A nanobody against a nuclear transport factor 2 family protein

The nanobody covers a surface of strands, helices and short loops on its target, a nuclear transport factor 2 family protein from Actinomycetota. This surface combines aliphatic and aromatic side chains with histidines and charged groups. The structures and effects on binding described here are a prediction model's presumably reasonable guesses, not measurements.

Target sequence: MPMKWGVMELSDRYELTDLVGRLGRWLDEKQFDDARTVLTEDVEVRTAGGASRGVDVVAEQARRNHQVPTQHFITNPLIEVDGDRAAISANLLVVFAHEDGRRVLGEIYELEAARTADGWRISRVQARPIWEGTHV

Starting nanobody: QLQLVESGGGLVQAGGSMRLSCAASGSTIGYEMGWHRQAPGKQRELVAAIIGRSTSYDDSVKGRFTISRDNTKNTVYLQMNSLKVEDTAVYYCARKFIEEFGDYYYWGQGTQVTVSS

The predicted pose of the binder on its target:
């Protein structure tokens, strides 16, 4: 633990760590009608196929892609705080429990967060796939 | 780096059969794989998809085309029977990455299928 972090930055780092956990739980518990509890209004998602913007659009994309039981394991977060903005890089292991087996993704989450009146929220999501497996 | 290489295309008479192959290198074939085609002057269109163990087909090819995969050979196939002149196109293999918040594709370079009357 860096000995030179101030009280405010330590509080932000704990809140941002909690936010990463809440993102995973939000997806696994399928709480897509409550997207504003984890995402900013103007959240952006980037993929190789393009970008999407806006919390309702992004939540609907997540709903579409999370219709089976899932478990998100988001670990090893590296957090850089700069005032009211933060960058988070983390490992993602997610299991999709399909009827005919398990689909497993290994990814890096590259996230941005913004401080809002109600706390920190994710403002940008990019998942960089590393590997994909299927397990029966 | 994932590369998809299609093979098996060529010239065939109407009513004939042809099998296309799509071999992946640098990475595995994905949970969702598909065949698309693009005829001259037209937009690329989905022909067949395999998602896990499930398959789906465009109405124009149902009953004539079969998509399959062999994970041990890292290869996806398209069996095309009862070919028609309107099946003439460049056929592309695609791997669809289903992301948590969106989707994207890797594409092969394509293989020409020409059906003569």
């Amino acid at each position: 633990m860096p000995m030179k972090w101030g009280v405010m930055e330590l509080s932000d780092r704990y809140e941002l760590t909690d936010l990463v956990g809440r993102l995973g739980r939000w997806l696994d518990e399928k709480q897509f009608d409550d997207a504003r509890t984890v995402l900013t209004e103007d959240v952006e998602v980037r993929t190789a196929g393009g970008a999407s913007r806006g919390v309702d659009v992004v939540a609907e994309q997540a709903r579409r892609n999370h219709q089976v039981p899932t478990q998100h394991f988001i670990t090893n977060p590296l957090i850089e705080v700069d005032g009211d903005r933060a960058a988070i890089s983390a490992n993602l292991l997610v299991v999709f429990a399909h009827e005919d087996g398990r689909r497993v993704l290994g990814e890096i989450y590259e996230l941005e967060a913004a401080r809002t009146a109600d706390g920190w929220r994710i403002s940008r999501v990019q998942a960089r796939p590393i590997w994909e497996g299927t397990h029966v | 780096q994932l590369q998809l290489v299609e093979s098996g295309g060529g010239l065939v008479q109407a009513g004939g059969s042809m099998r296309l192959s799509c071999a992946a290198s640098g990475s595995t074939i994905g949970y969702e794989m598909g065949w698309h085609r693009q005829a001259p002057g037209k937009q690329r269109e989905l022909v067949a998809a395999i998602i896990g163990r499930s398959t789906s087909y465009d109405d124009s090819v149902k009953g004539r085309f079969t998509i399959s995969r062999d994970n041990t050979k890292n290869t996806v196939y398209l069996q095309m029977n009862s070919l028609k002149v309107e099946d003439t196109a460049v056929y592309y293999c695609a791997r669809k990455f289903i992301e948590e918040f969106g989707d994207y594709y890797y594409w092969g370079q394509g293989t020409q299928v020409t059906v003569s009357s």

Residues are numbered sequentially along each chain, not by an antibody scheme. Most starting contacts come from the binder's CDR3 loop, between R95 and Y104, with others from Y31 in CDR1. Each mutant is made from the current lead, initially the starting nanobody, and compared with it.

The mutation Y31Q, in CDR1, reduces predicted binding. The tyrosine lies against target H98 and R103 and makes a backbone hydrogen bond to E132. The mutant cannot be placed reliably on the target, so loss of the ring's packing is only a likely explanation.

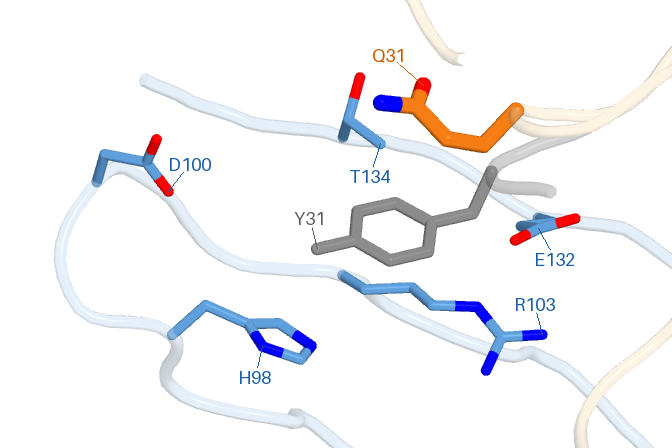
Y31Q near target H98, R103 and E132, with the old side chain gray, the new one orange and target residues blue. The close-ups each come from a single predicted structure, whose polar contacts are dashed; the text goes by what most predictions agree on, which may be fewer bonds.

Combining Y31F with E100R in CDR3 also reduces predicted binding. Binder E100 sits among target H66, H72 and Y109 and hydrogen bonds to the latter two. A long, positive arginine may suit this site poorly, but the mutant has no dependable pose, and the two mutations cannot be judged separately.

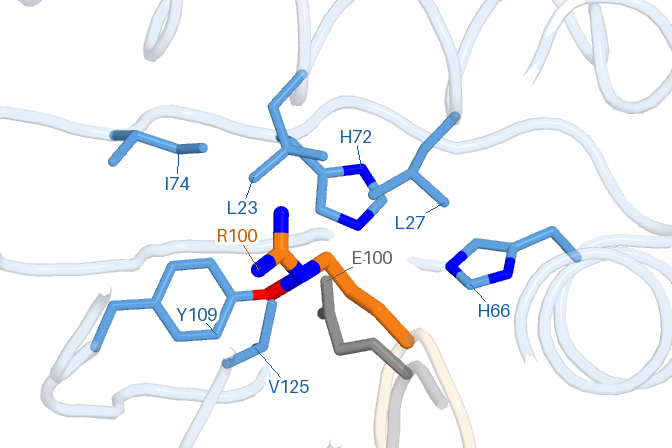
E100R with target H66, H72 and Y109.

With F97V, in CDR3, predicted binding is essentially unchanged. The phenylalanine rests on target P129, whereas valine only grazes L105 and E132, and binder E100 loses its hydrogen bond to target H72. The ring appears dispensable, but the mutation is not kept.

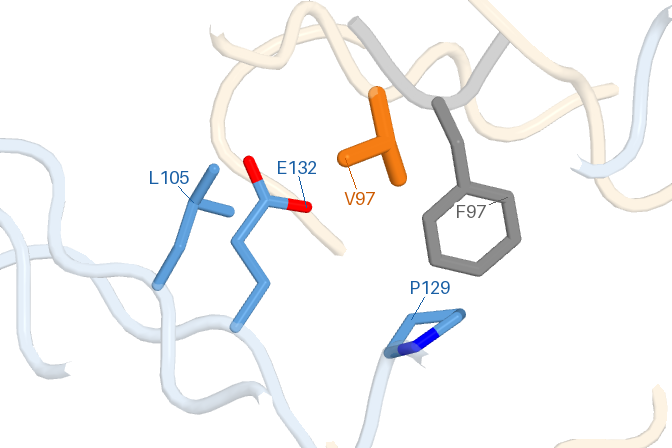
F97V beside target L105, P129 and E132.

The same substitution further along CDR3, F101V, reduces predicted binding. F101 fits into a hydrophobic pocket formed by target W26, L27, V45, V58, A62 and V125. No trustworthy complex emerges for the mutant; valine is probably too small to span these walls.

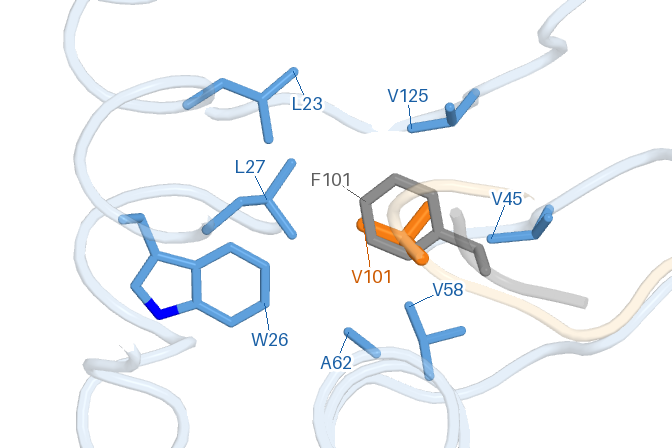
F101V among target W26, L27, V45, V58, A62 and V125.

For Y31I, predicted binding is reduced. Isoleucine is hydrophobic but lacks the flat face that tyrosine offers target H98 and R103. Its placement is uncertain, though together with the glutamine result it suggests a preference for an aromatic ring.

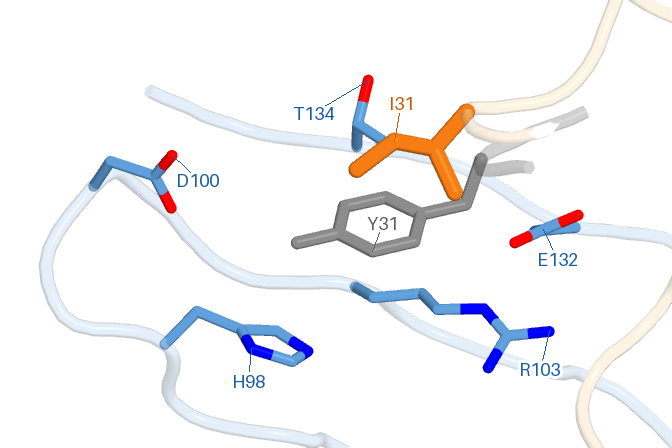
Y31I near target H98, R103 and E132.

Pairing Y31F with D103S in CDR3 improves predicted binding. Binder F31 gives up the backbone hydrogen bond to target E132, but keeps H98 and R103 and extends its packing to G101, R102 and T134. Binder D103 hydrogen bonds to target N65, while its replacement only brushes G49, and binder F101 loses contact with target L27.

Broader packing by the ring could explain the gain, but so could removal of the aspartate's charge. The result does suggest that arginine was the trouble in the earlier pair containing Y31F. This double mutant becomes the current lead.

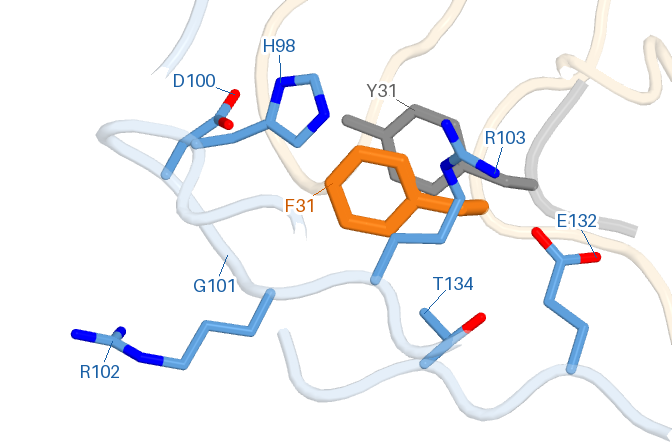
Y31F with target H98, G101, R102, R103 and T134.

In CDR2, R53S leaves predicted binding about unchanged. The arginine leans on target V136 and makes a backbone hydrogen bond to target D100, a loop residue that serine scarcely reaches. These contacts seem to contribute little, and the lead retains R53.

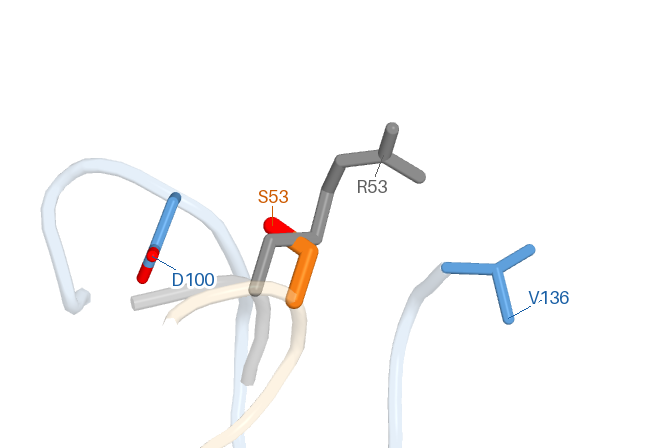
R53S beside target D100 and V136.

At the neighboring position, S54H likewise leaves predicted binding practically unchanged. The serine makes backbone and side-chain hydrogen bonds to target D100, and histidine keeps only a glancing contact. Such bonds may be worth little where water can replace them. The lead stays as it is.

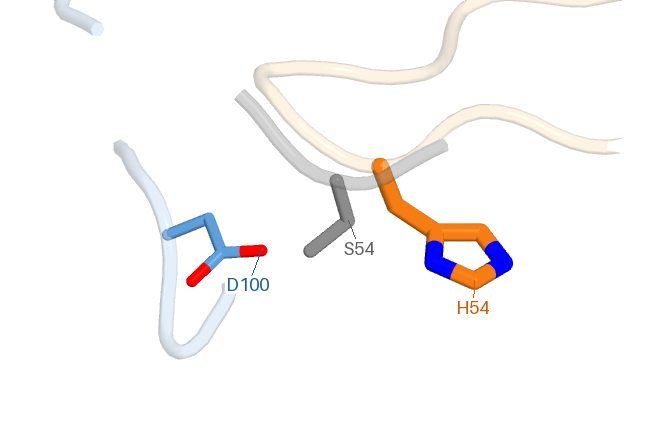
S54H beside target D100.

When F97T is introduced in CDR3, predicted binding is improved. In the current lead, the phenylalanine makes only marginal contact with target E132. Threonine hydrogen bonds to that glutamate and packs against target L105. Elsewhere, binder F31 gains a backbone hydrogen bond to target T134, while binder R95 and Y104 gain packing against target E132 and P129, respectively.

Valine has nearly the same shape and brought no benefit, which points to the hydroxyl as the useful feature, although valine was tried in the starting nanobody. F97T is carried forward.

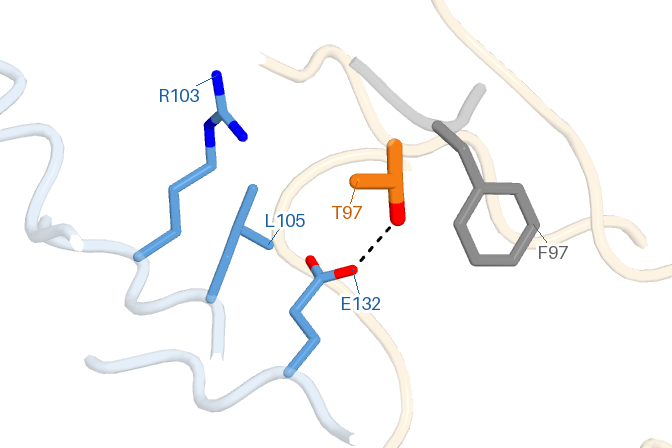
F97T with target R103, L105 and E132.

Shortening a CDR3 side chain by one methylene, E100D, improves predicted binding. In the current lead, the glutamate touches target H66 and H72 without its original hydrogen bonds, and its charge lies close to the negative E107. Aspartate keeps the packing, hydrogen bonds to H66, H72 and Y109, and avoids the close approach to E107. Binder F101 also gains contact with target V125. The shorter chain apparently positions the carboxylate better among its partners, with less repulsion. This mutant becomes the current lead.

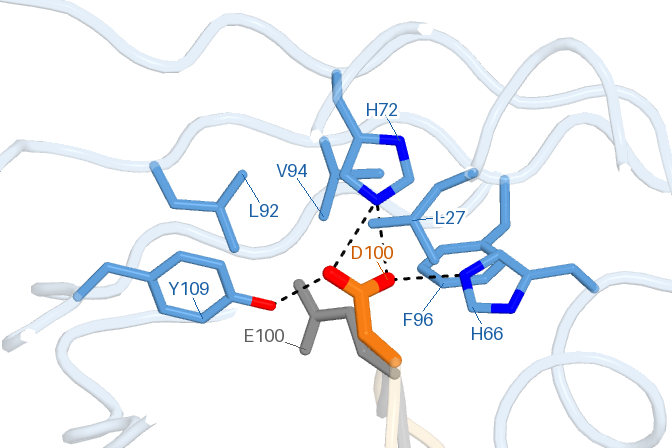
E100D among target H66, H72 and Y109.

With F31Y and D100A together in the binder, predicted binding is greatly reduced. Alanine touches target V125 but cannot reproduce the aspartate's hydrogen bonds. The restored tyrosine still lies against target H98, R103 and T134, and bonds to target D100 and E132. The whole pose shifts: binder T97 leaves target L105, and binder I98 and E99 lose hydrogen bonds to target R103 and T47, respectively, although some new contacts form. Loss of the aspartate's network is a plausible cause, but the tyrosine may share responsibility.

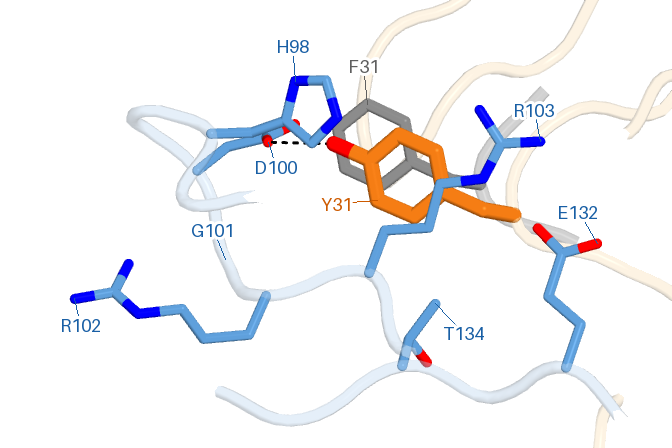
F31Y near target H98, D100, R103, E132 and T134.

G30Y, in CDR1, sharply reduces predicted binding. The glycine only skims target E132 and T134. Tyrosine spreads across target H98, the stretch from D100 to R103, and T134, and hydrogen bonds to the backbone of target D100. Meanwhile binder F31 loses its packing with H98 and G101 and its backbone bond to T134, picking up E132 instead. The new ring seems to compete with its neighbor for the same surface, so its added contacts come at the cost of a better arrangement.

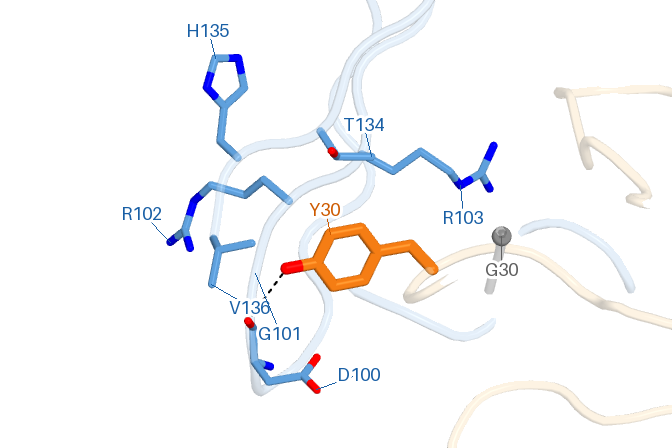
G30Y, with the old binder laid onto the new pose, near target D100, G101, R102, R103 and T134.

The adjacent mutation I29N reduces predicted binding. Both isoleucine and asparagine hardly touch target T134, so their direct contacts do not explain the difference. Binder F31, however, again loses its hold on target H98, G101 and T134, and new contacts in CDR2 and CDR3 apparently fail to compensate. The isoleucine may help shape the loop that presents F31.

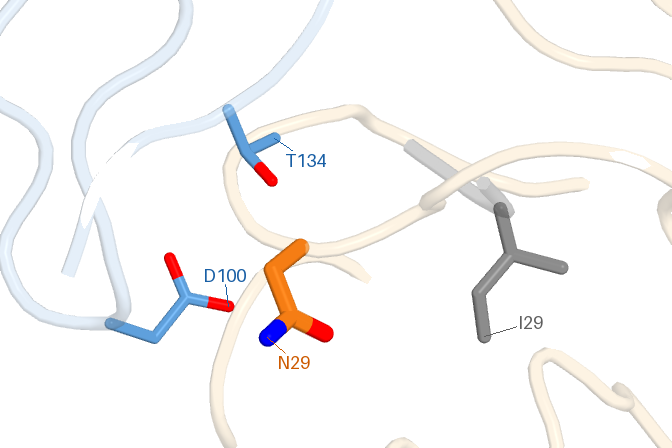
I29N, with the old binder laid onto the new pose, near target D100 and T134.

For the CDR3 pair E99N and D100V, predicted binding is greatly reduced. Binder E99, despite lying near the like charge of target E107, packs against and hydrogen bonds to T47 and makes a backbone bond to N65. Asparagine may be too short to reach T47, and valine has no polar group for the histidines and Y109. The mutant yields no reliable pose, and neither mutation can be singled out.

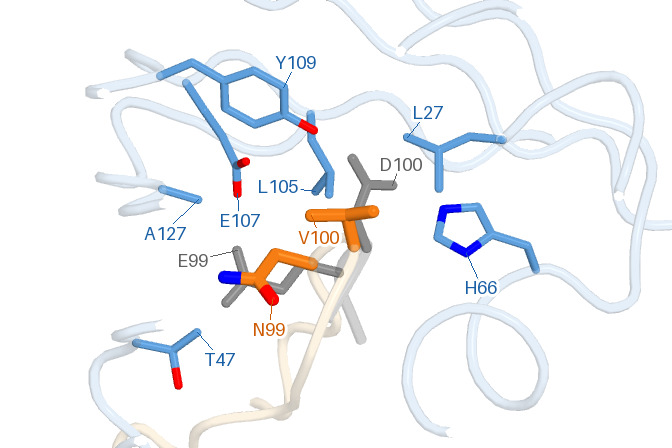
E99N and D100V with target T47, H66, E107 and Y109.

On its own, the binder mutation D100I reduces predicted binding. Isoleucine packs against target L27, H66 and Y109, but the aspartate's hydrogen bonds to H66, H72 and Y109 are gone. Binder F101 also loses target W26, while binder Y104 gains target G49. Hydrophobic contact appears to be a poor substitute for the polar network, and the lead keeps its aspartate.

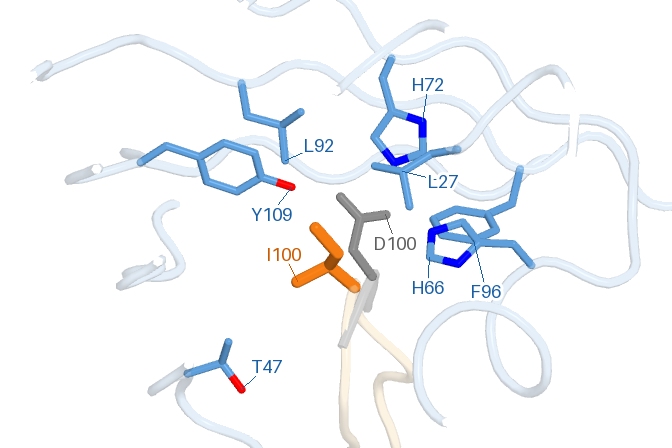
D100I among target L27, H66, H72 and Y109.

The best design carries Y31F, F97T, E100D and D103S. Its predicted binding is greatly improved over the starting nanobody, and its interface is modelled with confidence.

Final sequence: QLQLVESGGGLVQAGGSMRLSCAASGSTIGFEMGWHRQAPGKQRELVAAIIGRSTSYDDSVKGRFTISRDNTKNTVYLQMNSLKVEDTAVYYCARKTIEDFGSYYYWGQGTQVTVSS

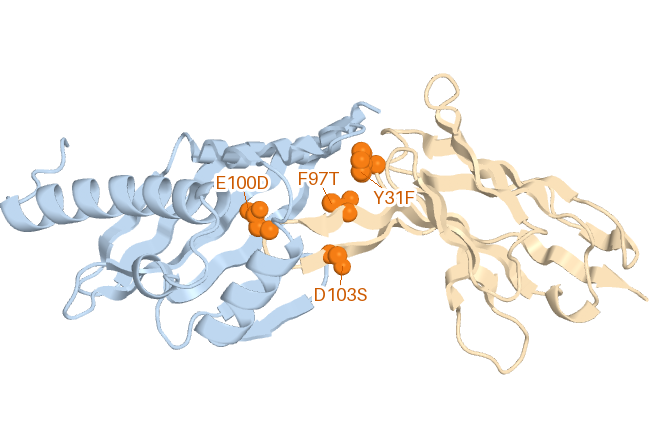
The final complex, with the target pale blue, the binder pale orange and the side chains that differ from the start as orange spheres.

Against this target, the predictions favor a CDR3 that sets a short acidic side chain beside a large aromatic one: aspartate at binder position 100 for target H66, H72 and Y109, and phenylalanine at 101 for the hydrophobic pocket. They favor threonine at 97, bonding to target E132 alongside the salt bridge from binder R95. Backbone hydrogen bonds from binder I98, E99 and G102 to target R103 and N65 support the loop. In CDR1 they favor an aromatic ring at 31 against target H98 and R103, with phenylalanine's benefit seen only together with serine at binder position 103.

The CDR2 positions 53 and 54 tolerate the substitutions tried. The predictions argue against removing the rings at 31 or 101, making position 100 hydrophobic, or disturbing the neighbors of F31 with a bulky residue at 30 or a polar one such as asparagine at 29.